Q: What surface of the target does the binder cover?

A: A stretch of helices, with neighboring loops and strands, on methylated-DNA--[protein]-cysteine S-methyltransferase from Corynebacterium argentoratense. The structures and the changes in binding all come from computation, not experiment.

Q: The target is MLLPDTLKPMLSGNTRALYGTVVDTPIGPLSVHASERGVCTIDFGTIYRGARSHPIVDAATTQIREYFAGERQVFSVPIDDAAWNDGGFAARALHALRGIGYGQTCSYGALAGLAGSAAASRAAGTACAMNPVPLLIPCHRVIRSDGSLGNYRGGVGAKRLLLELEQTYRSYR

The starting minibinder, 83 residues long, is EMTFDEFLEKTGIDPDDDDSSEEFDISSIRASDDGNTLYVNVNGEEYTISLDDDDDELSDEEFQRISKLLRLLQIRQYRRAQQ

How do they meet?

A: The binder's third helix runs across target A129, M130 and R153 toward I47, and the acidic loop before it lies by target R122 and R144. Each variant is compared with the template, the best design so far.

Q: What does D53V do? This binder loop aspartate only grazes target R122.

A: It ranks about the same. Valine grazes R122 too, so the charge here seems to matter little.

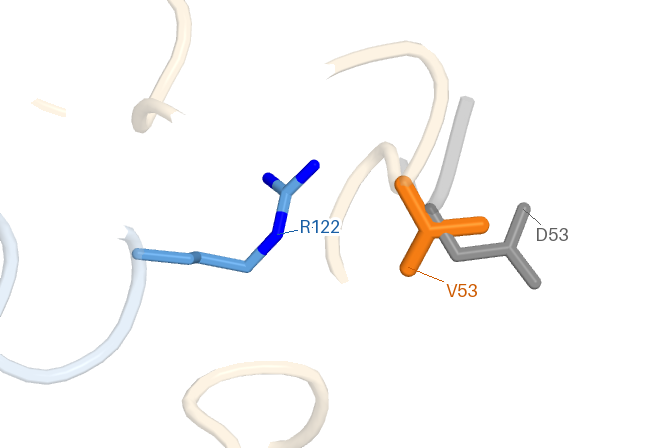
D53V near target R122, with the old side chain gray, the new one orange and target residues blue. These views use one predicted model apiece and draw its polar contacts as dashes; the discussion ignores those that don't recur across predictions.

Q: And D33W+D34Y? In a binder loop, D33 rests on target F89, while D34 brushes R122 and A123.

A: That variant ranks far worse. Tryptophan reaches target D5, F89 and S117, and tyrosine remains peripheral, but binder L70 and R71 lose their packing on target R153 and I47. Two bulky rings may shift how the binder sits.

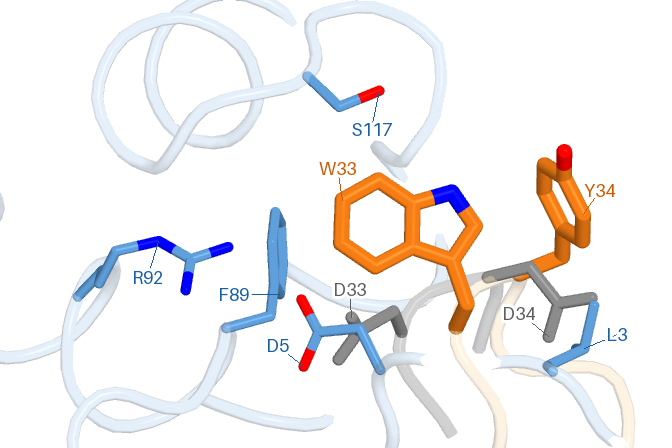
D33W+D34Y with target D5, F89 and S117.

Q: N36R changes a loop residue at the fringe of target R122. What happens?

A: The rank hardly moves. The new arginine lies against R122, where like-charge repulsion may offset the added contact. Binder R71 comes off target I47.

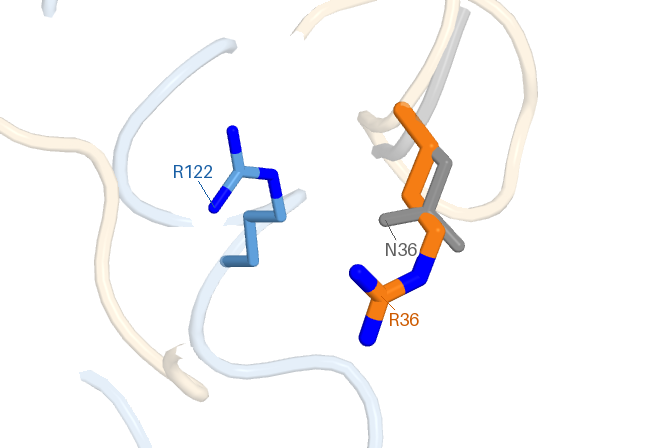
N36R beside target R122.

Q: What about S27L, in the first strand, where serine skims target L11?

A: It ranks level with the template. Leucine only skims target L11 and S12, probably too lightly to bury much greasy surface.

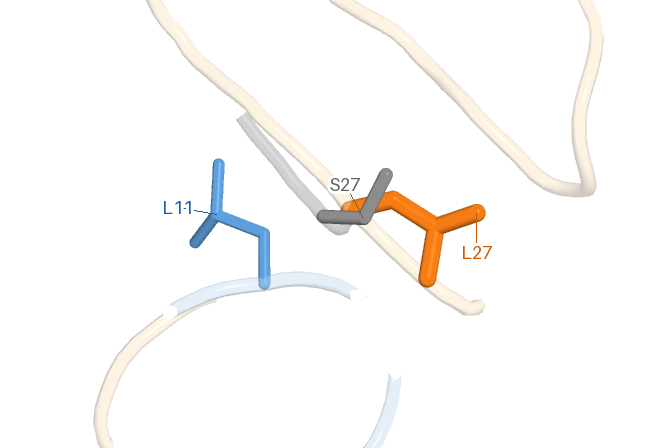
S27L near target L11.

Q: How does I29V+L38Y fare? Both are strand positions, with I29 lying against target M130 and L38 just reaching it.

A: It ranks worse. Valine keeps M130, and tyrosine packs and hydrogen-bonds with target T126. Other contacts form with target R122 and R153, but binder L70, R71 and Q74 lose their packing. The helix may be displaced, though neither mutation can be singled out.

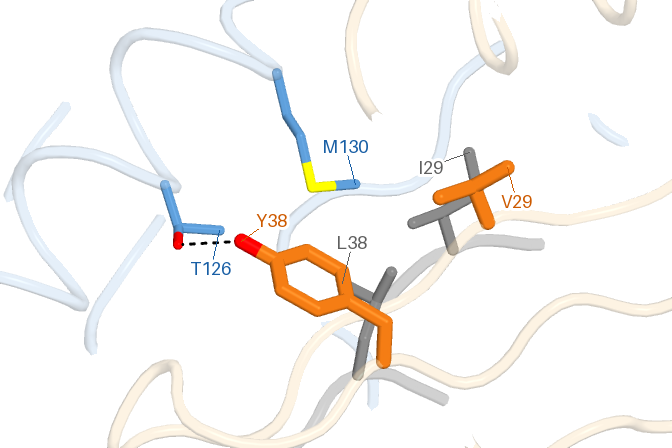
I29V+L38Y with target T126 and M130.

Q: What of S28M+F63N? Strand residue S28 has no lasting contact, and helix residue F63 nestles among target C128, A129, N151, Y152 and R153.

A: The pair ranks far worse. Methionine finds no partner, asparagine keeps only N151, and binder D60 loses its salt bridge to target R144. The likely cause is a small polar group failing to fill the ring's place, although F63N is not tested alone.

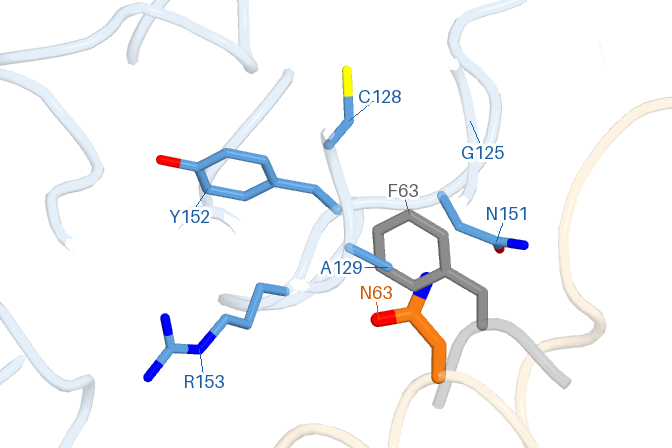
F63N among target C128, A129, N151, Y152 and R153.

Q: And S21A+A31G? S21, in the second helix, holds nothing on the target, and strand residue A31 lightly touches target T126 and M130.

A: This ranks better and becomes the template. Both positions touch the target much as before, while binder L58 gains target G125 and binder D33 leaves F89. Those contacts don't clearly explain the gain or assign it to either mutation.

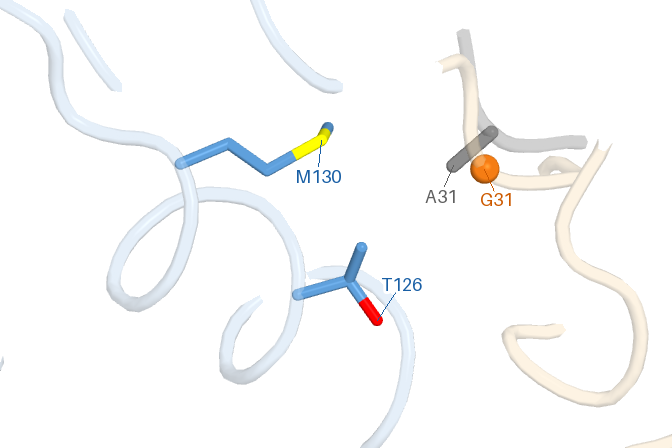
A31G near target T126 and M130.

Q: What comes of G35N+E62D? Loop residue G35 now hydrogen-bonds through its backbone to target R122, and helix residue E62 forms a salt bridge with it.

A: The variant ranks worse. Asparagine rests on target A123 instead, and the shorter aspartate has no stable partner. Binder L58 gains packing on R122, but that probably cannot replace two polar links.

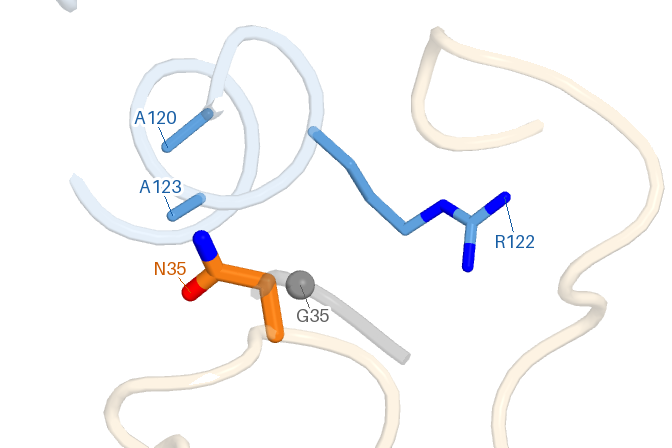
G35N with target A120, R122 and A123.

Q: L70Y alters a helix leucine that sits on target M130 and R153. How does it rank?

A: Better, so the template now carries it too. Tyrosine keeps both contacts and adds target P132, although binder D60 and Q64 each lose a hydrogen bond to target N151. The broad ring plausibly covers this patch more fully.

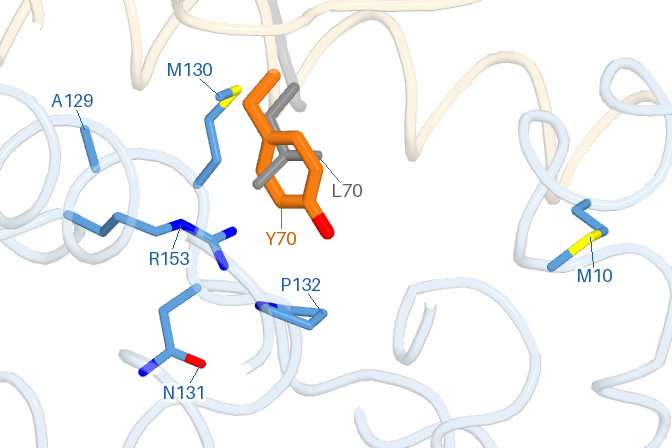
L70Y with target M130, P132 and R153.

Q: Further along that helix, Q77 leans on target S12. What does Q77S do?

A: The ranking is essentially unchanged. Serine merely brushes target M10, suggesting that the S12 contact is dispensable.

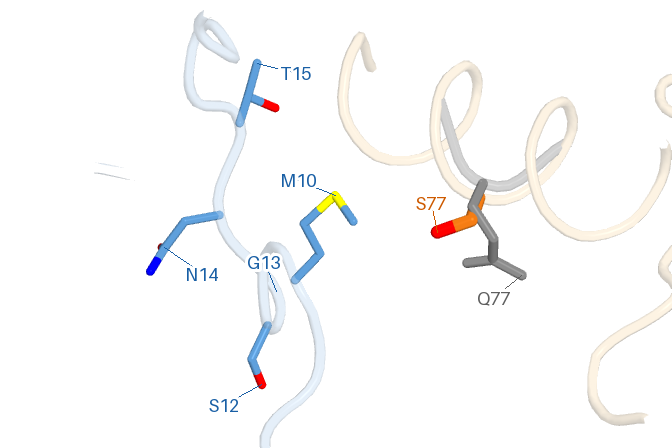
Q77S near target M10 and S12.

Q: And D55S, where the loop backbone hydrogen-bonds to target R122?

A: It ranks about even. The bond survives, as is reasonable for one that needs no particular side chain.

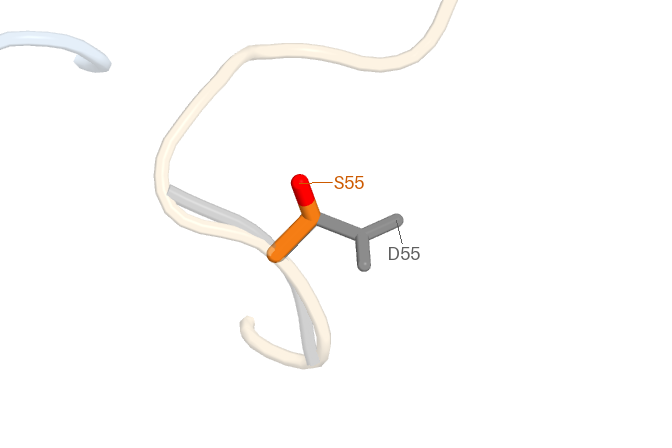
D55S, with no target residue close enough to draw.

Q: R71E reverses a charge on the helix, where arginine hydrogen-bonds to the backbone of target F44. What follows?

A: No real change in rank. Glutamate gives up that bond and only grazes target R153, so the bond appears to contribute little.

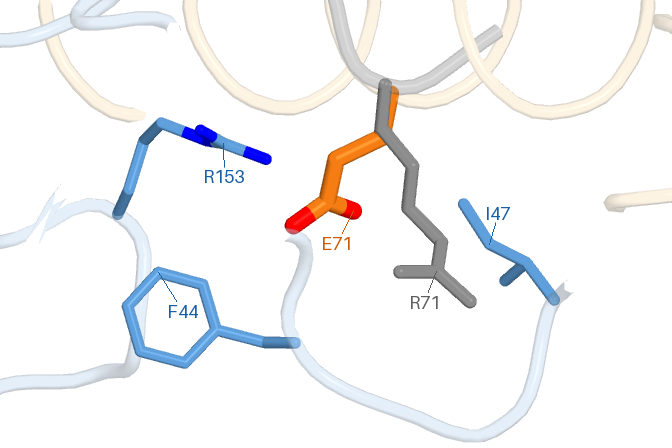
R71E with target F44, I47 and R153.

Q: What about G35V alone, at the glycine whose backbone bonds to target R122?

A: This one ranks worse. Valine presses on target A120 and R122, and binder Q74 gains a hydrogen bond to target R153, but the backbone bond goes. Asparagine loses it too, so the loop may need a shape that glycine adopts most easily.

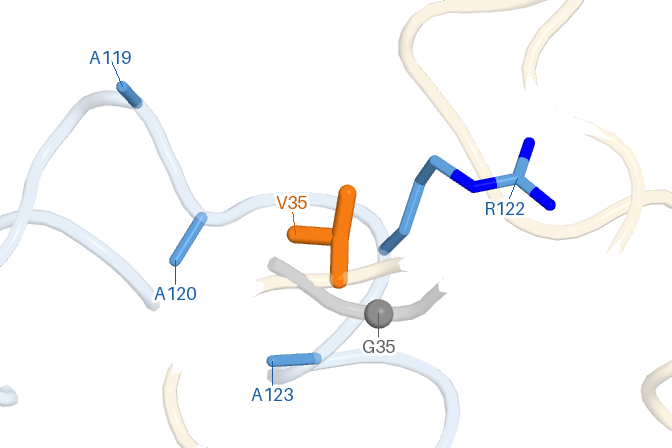
G35V with target A120 and R122.

Q: D60, early in the third helix, has a salt bridge to target R144 and a backbone hydrogen bond to N151. How does D60G compare?

A: It ranks alongside the template. Glycine retains only a faint touch on N151, while binder Q82 picks up target Y48. Binder E57 also pairs with R144, which may make D60 redundant.

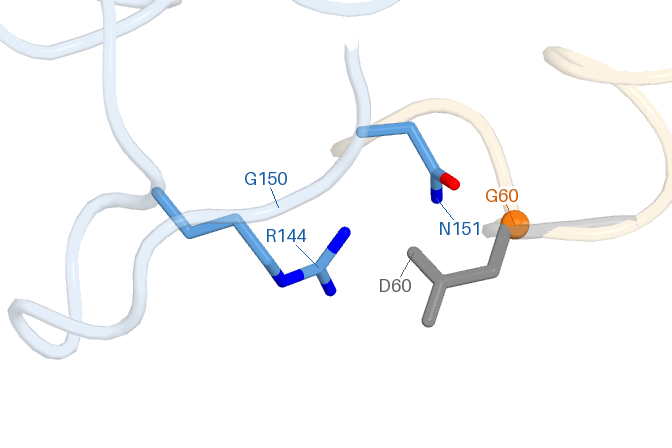
D60G with target R144 and N151.

Q: In this template, N36 hydrogen-bonds to target R122. What does N36K do?

A: It leaves the rank about where it was. Lysine makes only glancing contact with R122. With arginine also neutral here, the position seems tolerant.

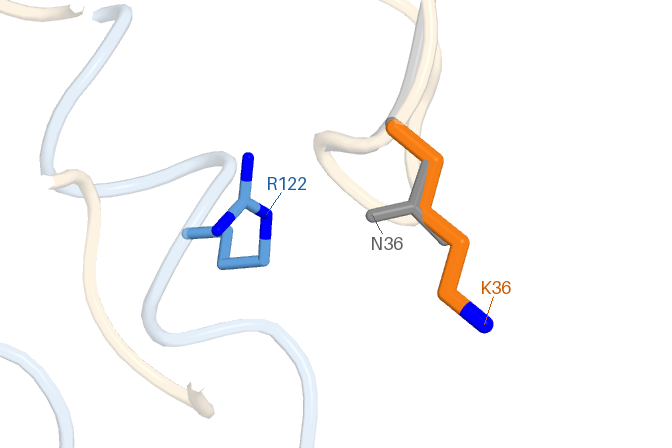
N36K near target R122.

Q: And D52E+L58K, in the acidic loop? D52's backbone bonds to target R122, while L58 lies on R122 and G125 and bonds through its backbone to R144.

A: Together they rank far worse. Glutamate scarcely reaches R122, and lysine has no settled contact. Binder D55 and D56 also lose their backbone bonds to R122, and E57 its packing on R144, with little gained in return. A positive charge replacing leucine between two target arginines could unseat the loop, though D52E may contribute.

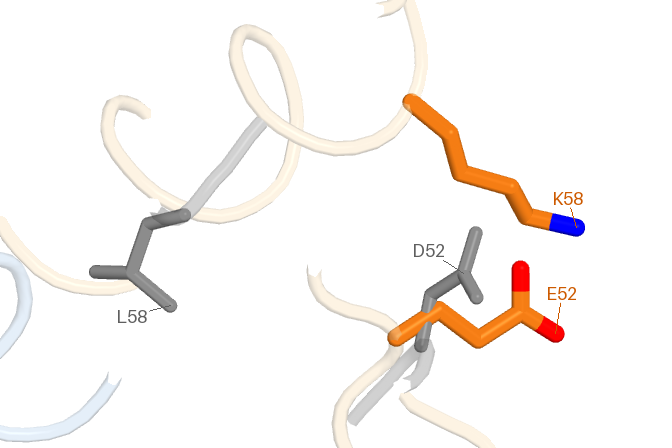
D52E+L58K, with the old binder laid onto the new pose and no target residue close enough to draw.

Q: What about S67L+Q74Y, on the third helix? S67 hydrogen-bonds to the backbone of target A129, and Q74 lightly touches T41 and D43.

A: It ranks far worse. Leucine meets target A129 and R153 without that bond, and tyrosine lies on D43 and I47. Binder F63 loses target C128, and binder Y70 loses P132. Extra bulk from either mutation may lift the helix.

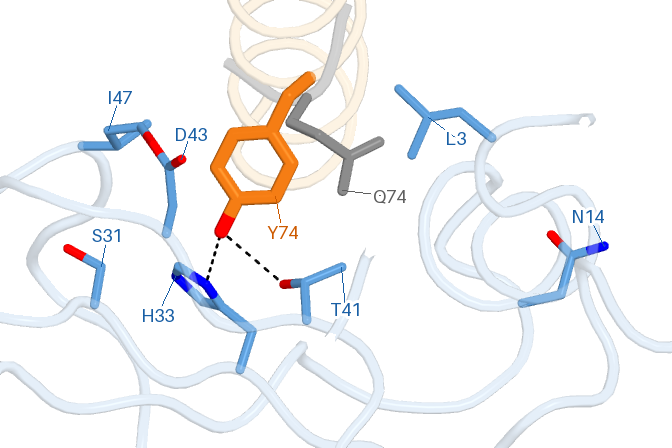
Q74Y with target T41, D43 and I47.

Q: Which design is best overall?

A: The one with S21A+A31G+L70Y, which ranks better than the start and has a confidently predicted interface: EMTFDEFLEKTGIDPDDDDSAEEFDISSIRGSDDGNTLYVNVNGEEYTISLDDDDDELSDEEFQRISKLYRLLQIRQYRRAQQ

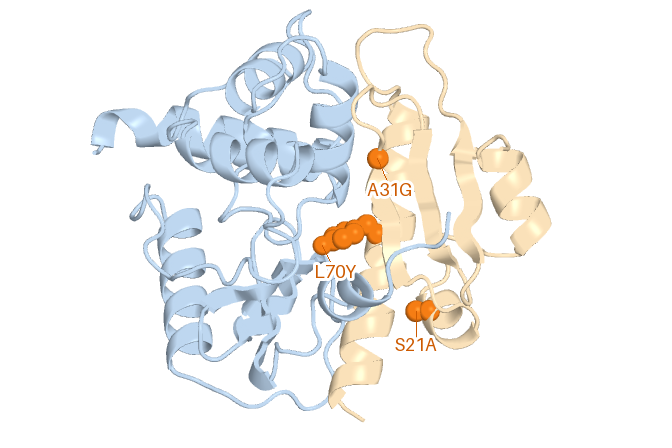
The final complex, with the target pale blue, the binder pale orange and side chains that differ from the start as orange spheres.

Q: What does this target want from a binder?

A: The predictions favor a close-fitting helix with an aromatic ring at binder position 70, over target M130, P132 and R153. They also appear to favor F63 against target C128, A129, N151 and Y152, and a small hydrogen-bonding residue at 67, though both are changed only in pairs. Binder I29 and I66 add hydrophobic cover on target M130.

Around target R122 and R144, they favor glycine at binder 35 and an acidic loop that keeps its backbone hydrogen bonds, probably helped by leucine at 58 and the long glutamates at 57 and 62. Binder positions 27, 36, 53, 55, 60, 71 and 77 tolerate the replacements tried.

They disfavor valine at 35 and, on the evidence of pairs, large rings at 33 and 34, I29V with L38Y, a small polar residue at 63, lysine at 58, and added bulk at 67 and 74. New contacts tend not to help when existing ones along the helix or around target R122 are lost.